A nanobody against a Pseudomonas syringae lipoprotein

The target sequence, from a Pseudomonas syringae group lipoprotein: MEFSGWAIDTANQDAPKEIRLRLSGYKGTPTTFKDPVIVDRPDLVKVFNNEKLLKTGFALKADLSPLESGGYSVVIEIPGTTSSTLCQTKVLLVIE

The starting nanobody: QVQLVESGGGLVQAGGSLRLSCAVSGRISSDSNKGWFRQAPGKEREFVAGIPPDGKIRYVADSAKGRFTISRDNAKNSVYLQMDSLKPEDTALYYCAAVKTEGIIFSTDAEEYDYWGQGTQVTVSS

The predicted pose of the binder on its target:
Amino acid sequence: MEFSGWAIDTANQDAPKEIRLRLSGYKGTPTTFKDPVIVDRPDLVKVFNNEKLLKTGFALKADLSPLESGGYSVVIEIPGTTSSTLCQTKVLLVIE
Amino acid sequence: QVQLVESGGGLVQAGGSLRLSCAVSGRISSDSNKGWFRQAPGKEREFVAGIPPDGKIRYVADSAKGRFTISRDNAKNSVYLQMDSLKPEDTALYYCAAVKTEGIIFSTDAEEYDYWGQGTQVTVSS
Repeated sequence: MEFSGWAIDTANQDAPKEIRLRLSGYKGTPTTFKDPVIVDRPDLVKVFNNEKLLKTGFALKADLSPLESGGYSVVIEIPGTTSSTLCQTKVLLVIE
Repeated sequence: QVQLVESGGGLVQAGGSLRLSCAVSGRISSDSNKGWFRQAPGKEREFVAGIPPDGKIRYVADSAKGRFTISRDNAKNSVYLQMDSLKPEDTALYYCAAVKTEGIIFSTDAEEYDYWGQGTQVTVSS
């Protein structure tokens, strides 16, 4: 499955250096996917009037076959030097 | 030419249910991602639910969690939105949308959807 979206490093008002996707069920350790393809978002540059936001889009192929049936929170992770920033997408992924 | 036609909207009392349908015609693959968006007066269009070609996967906005269910019937080239436990804040124009690109795509961004219907009005009275 391919996930697409965008993320902004709000601390620097810039494109994040790394983007990961977390899928969190109500039990267990979240499943994390990394190394997305970065996608240009000139629409976000225009909306926010900030040229630093061009490379904020992503597309990530994730193998969901190991995941059990159920609902998963979709979380965008922006790794930092000491901790990660987690961005909740307000979307529930349902695997049946 | 691709055409999406929504139906099933109407006036319903709070707590009620509606089932929206989206008939898809033209040269669009059943293997493309389909979704529902809505727009209330004075607000931006927002994502409601999406369904990729994989029959086991769907995704839904938190605001609709547990209340709305998206489904598809590839034989009829149709997408549905079952809306239960409706609230006045669900009042909006509901749009069916489709992505041109084939494959399994998770997208909640309206800019990534290439084809749109005219919308069907849902009005929920208190």

The site centred on two target strands, M1 to W6 and V91 to I95. The binder's CDR3 loop hydrogen-bonded to the backbone of the first, while CDR2 and nearby framework did the same along the second. Target R41 and E96 offered salt bridges.

All structures and outcomes here were computed by a prediction model, and none was measured. Numbering is sequential along each chain, without an antibody scheme. Each round mutated the incumbent, the best binder so far.

Round 1 introduced R58L + I104M + S107L, and the binder was predicted to be weaker than the incumbent. In CDR2, R58 had formed a salt bridge with target E96, which leucine cannot do. In CDR3, I104 had rested against target M1, and S107 had grazed target S4. No reliable pose emerged to show new contacts.

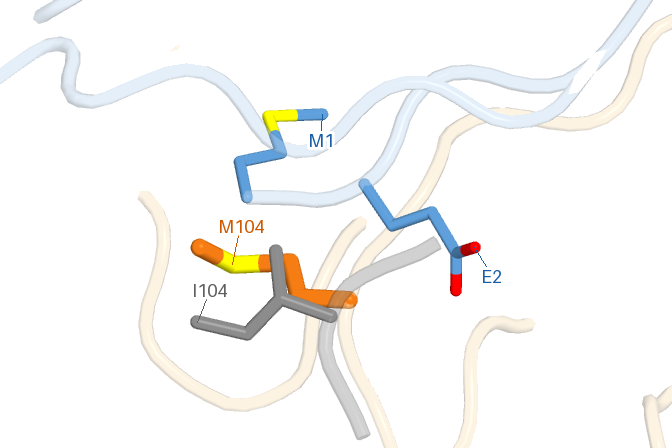
I104M laid onto the earlier pose near target M1 and E2, with the old side chain gray, the new one orange and target residues blue. Each close-up shows one of several predicted models, with close polar atoms joined by dashes; the discussion ignores those that don't recur across predictions.

In round 2, R58T + E111A gave a modelled interface likely worse than the incumbent's. Alanine removed a CDR3 charge lying near the like charge of target D43, but threonine gave up arginine's reach toward target E96. The binder could not be placed confidently.

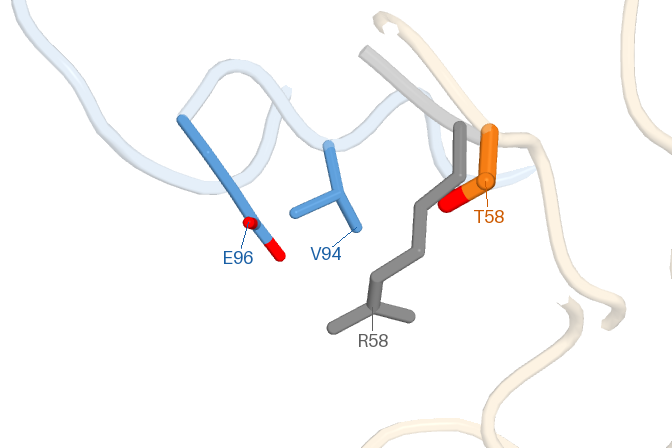
R58T with target V94 and E96.

Once I105L + S107P were introduced in round 3, the predicted interaction weakened. Both CDR3 residues had only brushed the target's first strand, and the new pose was uncertain. Proline restricts the backbone and may have disturbed the hydrogen bonds of neighbouring binder F106.

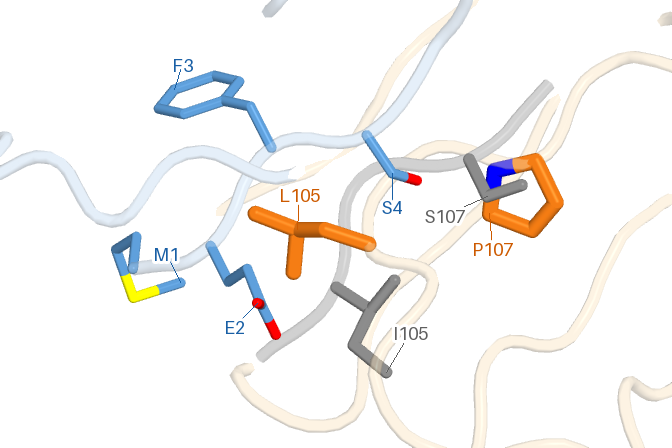
I105L + S107P with target M1, E2, F3 and S4.

Round 4 brought Y59F + I104N, and the binder was predicted to be far stronger. Y59 in CDR2 had lain against target V91 and L93; phenylalanine also reached target M1 and F3. Losing the hydroxyl plausibly suited this greasy patch, though the two mutations were not separated. N104 kept the contact with target M1 and the backbone bond to target E2. This became the incumbent.

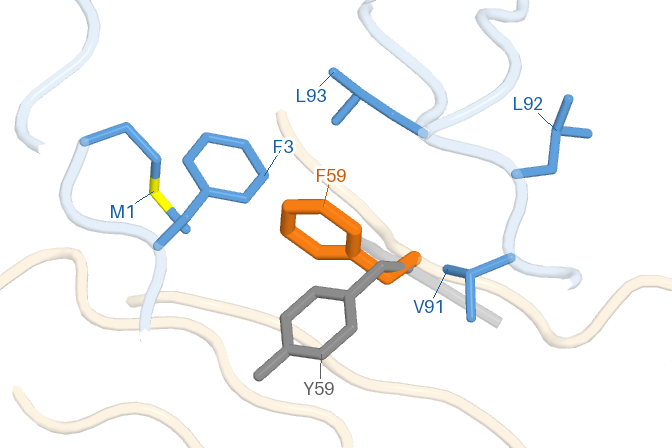
Y59F with target M1, F3, V91, L92 and L93.

In round 5, R58Y + F106W gave a far worse predicted interface, with no dependable pose. F106 had nestled against target M1, F3 and V91 while its backbone bonded to target E2 and S4. Tryptophan may have been too bulky there, and tyrosine also removed the charge facing target E96.

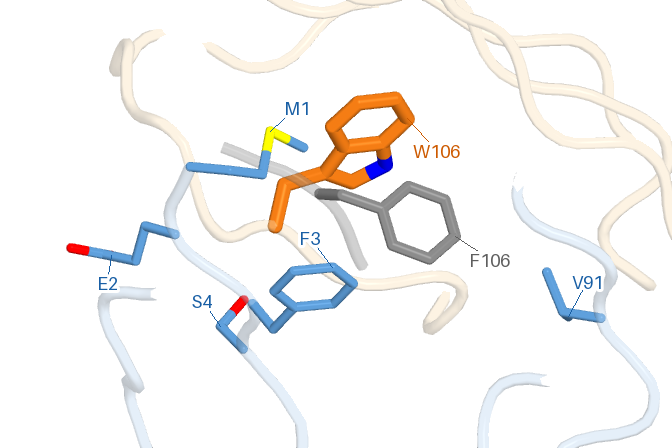
F106W laid onto the earlier pose, with target M1, E2, F3, S4 and V91.

With K56Q + T101R + I105R in round 6, the modelled interaction strengthened. Q56 in CDR2 preserved the backbone bond to target E96. In CDR3, R101 came within reach of target E2, and R105 turned a glancing contact into a salt bridge with it. Positive charge near that glutamate may have helped. All three were carried forward.

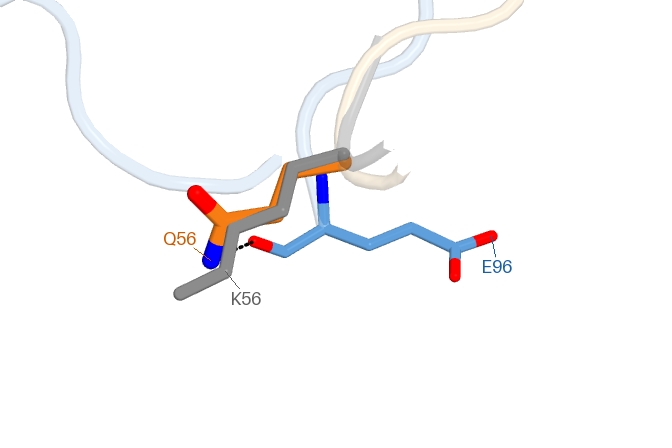
K56Q with target E96.

Round 7 tried R58G + D109T, and the binder was predicted to be far weaker. Two salt bridges were removed together, from binder R58 to target E96 and from D109 in CDR3 to target R41. Glycine may also have loosened the strand pairing. The model found no convincing placement.

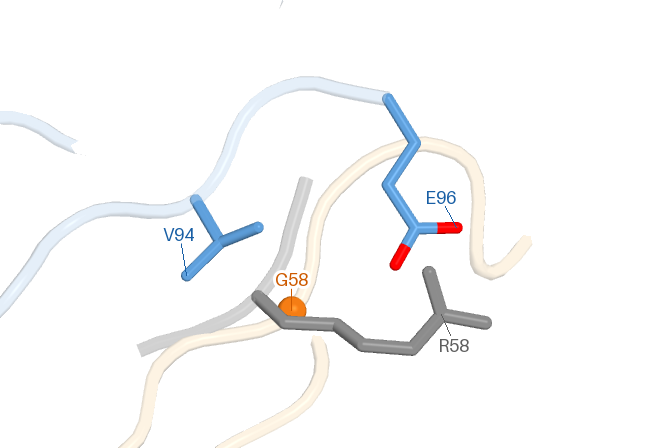
R58G laid onto the earlier pose, with target V94 and E96.

In round 8, R58Y + F106W, now on the newer incumbent, gave a far worse modelled interface. F106 had still been seated against target F3 and V91, and R58 paired with target E96. The pose was again unresolved, so the intervening mutations had not rescued this pair.

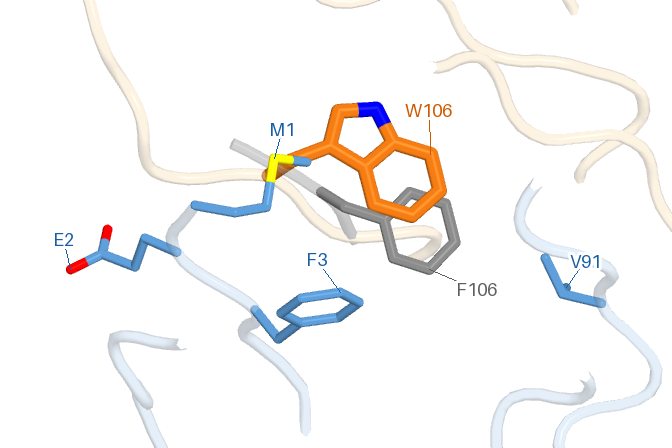
F106W laid onto the earlier pose, with target M1, E2, F3 and V91.

Once F59L + E112Y were made in round 9, the predicted interaction weakened greatly. Leucine retained target V91 and L93 but lost M1 and F3, suggesting that it was too small to span the patch. Y112 in CDR3 only skimmed target S4, as the glutamate had.

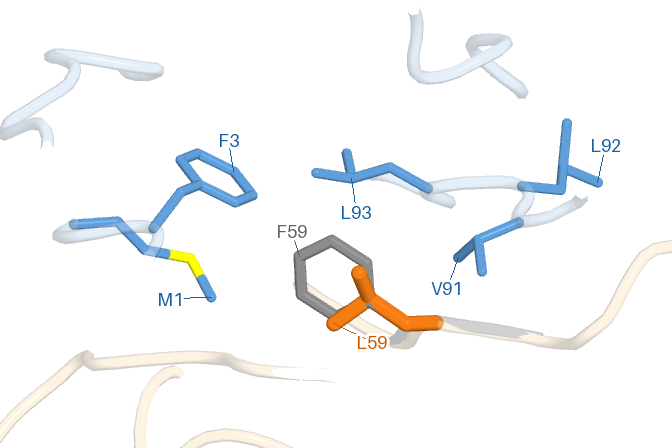
F59L with target M1, F3, V91, L92 and L93.

Round 10 introduced V99I + T108D in CDR3, and the binder was predicted to be stronger. Position 99 made no steady target contact before or after. D108 grazed target V91, like the threonine, and also target T89, while binder I57 regained target M1. These small shifts did not clearly explain the gain. The variant became the incumbent.

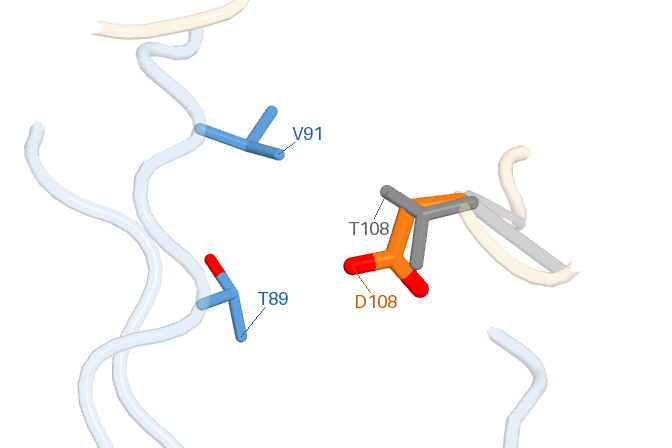
T108D with target T89 and V91.

In round 11, G55P + R105I gave a likely better modelled interface. P55 came lightly against target E96 and may have stiffened CDR2. Restoring I105 kept contact with target E2 without the salt bridge, so that bridge was evidently dispensable. Binder S107 and E112 both engaged target S4 more closely. Both mutations were kept.

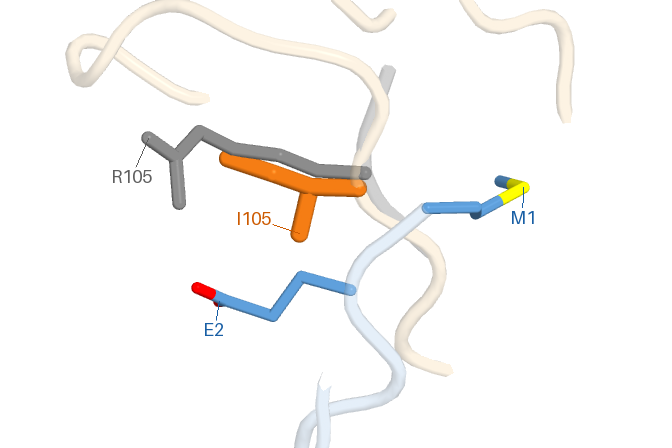
R105I with target M1 and E2.

With I105T + S107N in round 12, the predicted interaction weakened. The smaller threonine only brushed target E2. N107 hydrogen-bonded to target S4 but lost serine's snug fit and its bond to that residue's backbone. The bridge from binder D109 to target R41 also disappeared, suggesting a shifted loop.

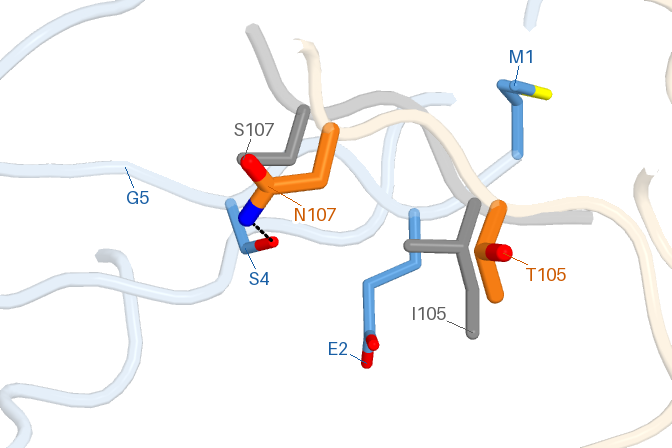
S107N + I105T with target M1, E2, S4 and G5.

Round 13 brought F59D + I105V + D109Y, and the binder was predicted to be far weaker, with no trustworthy pose. Aspartate put a charge where F59 had met hydrophobic residues, probably at a high cost. Valine shortened the side chain against target E2, and tyrosine could not replace the salt bridge to target R41.

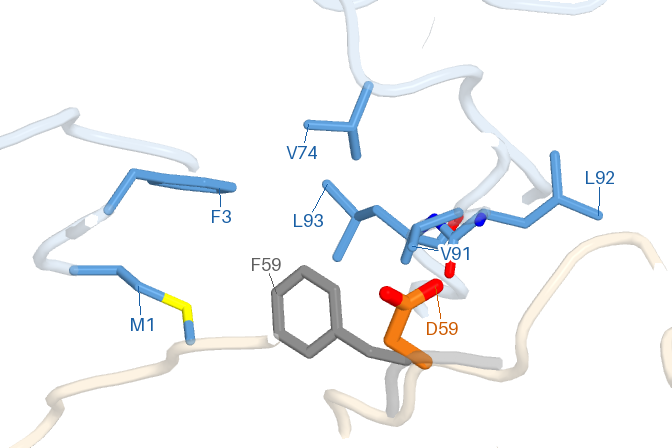
F59D laid onto the earlier pose, with target M1, F3, V74, V91, L92 and L93.

In round 14, F59I + F106Y gave a far worse computed interface. Isoleucine made only faint contacts where the ring had fitted closely. Y106 kept its backbone bonds and added target M1, V74 and L93, but binder I105 and S107 lost contacts. Wider reach at 106 apparently did not offset these losses.

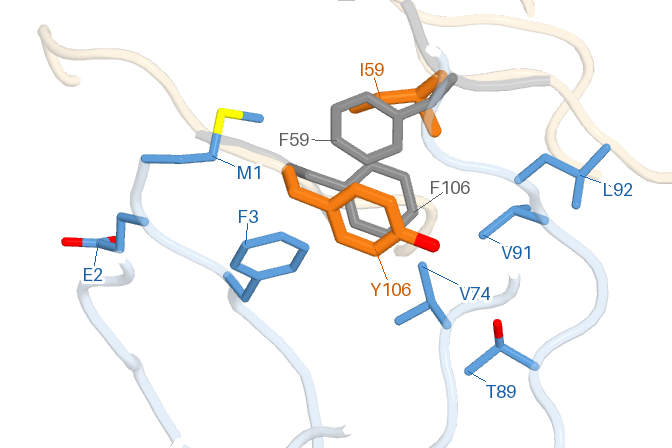
F106Y + F59I with target M1, E2, F3, V74, T89, V91 and L92.

Once F106M + E112Y were introduced in round 15, the modelled interaction weakened sharply. M106 kept phenylalanine's partners, and Y112 traded a hydrogen bond with target S4 for bonds to the backbone of target G5 and F58. The contacts did not explain the drop, although flexible methionine may fill the space less well than a ring.

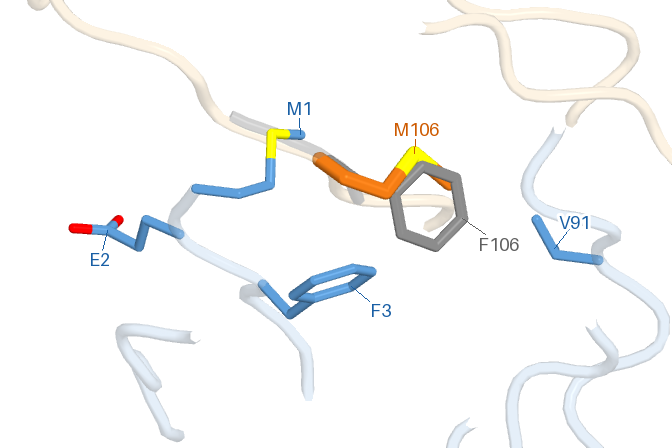
F106M with target M1, E2, F3 and V91.

Round 16 tried P52N + Q56K in CDR2, and the binder was predicted to be comparable to the incumbent, which stayed. Asparagine touched target M1 more lightly than proline had. Lysine kept the backbone pairing with target E96 but lost glutamine's additional hydrogen bond. Both positions seemed fairly tolerant.

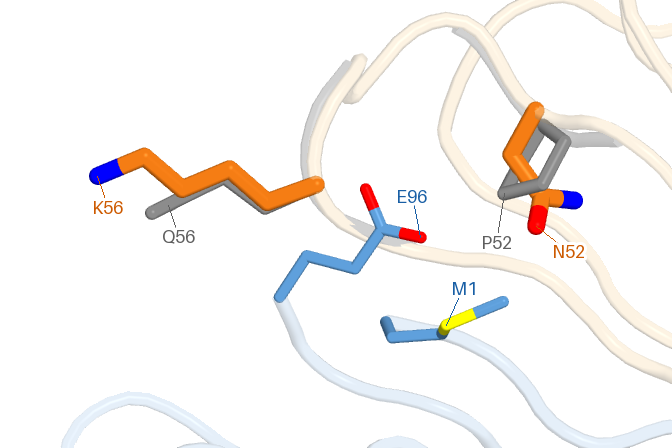
Q56K + P52N with target M1 and E96.

In round 17, I57W + I105Y gave a likely worse predicted interface. W57 in CDR2 kept target M1, L93 and I95 and added L64, while Y105 still lay against target E2. However, binder S107 lost its hold on target S4, so the extra bulk may have displaced CDR3.

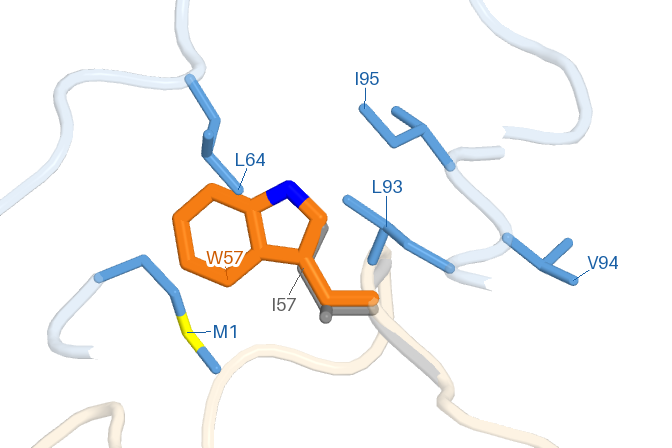
I57W with target M1, L64, L93, V94 and I95.

The best design was the one from round 11, carrying G55P + K56Q + Y59F + V99I + T101R + I104N + T108D. It had a confidently modelled interface and was predicted to bind far better than the start.

Its sequence: QVQLVESGGGLVQAGGSLRLSCAVSGRISSDSNKGWFRQAPGKEREFVAGIPPDPQIRFVADSAKGRFTISRDNAKNSVYLQMDSLKPEDTALYYCAAIKREGNIFSDDAEEYDYWGQGTQVTVSS

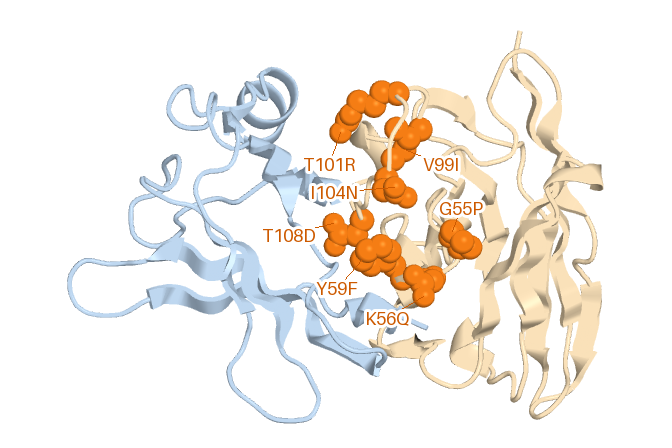
The whole final complex, with the target pale blue, the binder pale orange and side chains that differ from the start as orange spheres.

The predictions favored a binder that paired with both target strands, through its backbone at positions 56, 58, 60 and 62 and at 104 and 106. Between them, the hydrophobic patch of target M1, F3, V91 and L93 was best served by phenylalanines at binder 59 and 106, supported by I57. Around the edge, they favored a small serine at binder 107 against target S4, an aspartate at 109 for target R41, and an arginine at 101, which bridged to target E2 in the final model. They also favored keeping R58, although its bridge to target E96 was absent from that model.

The changes to avoid were aliphatic or charged residues at binder 59, replacements of R58, F106, S107 or D109, and tyrosine at 112. Each accompanied weaker predicted binding whenever tried, but always alongside other mutations, so these preferences remain inferences.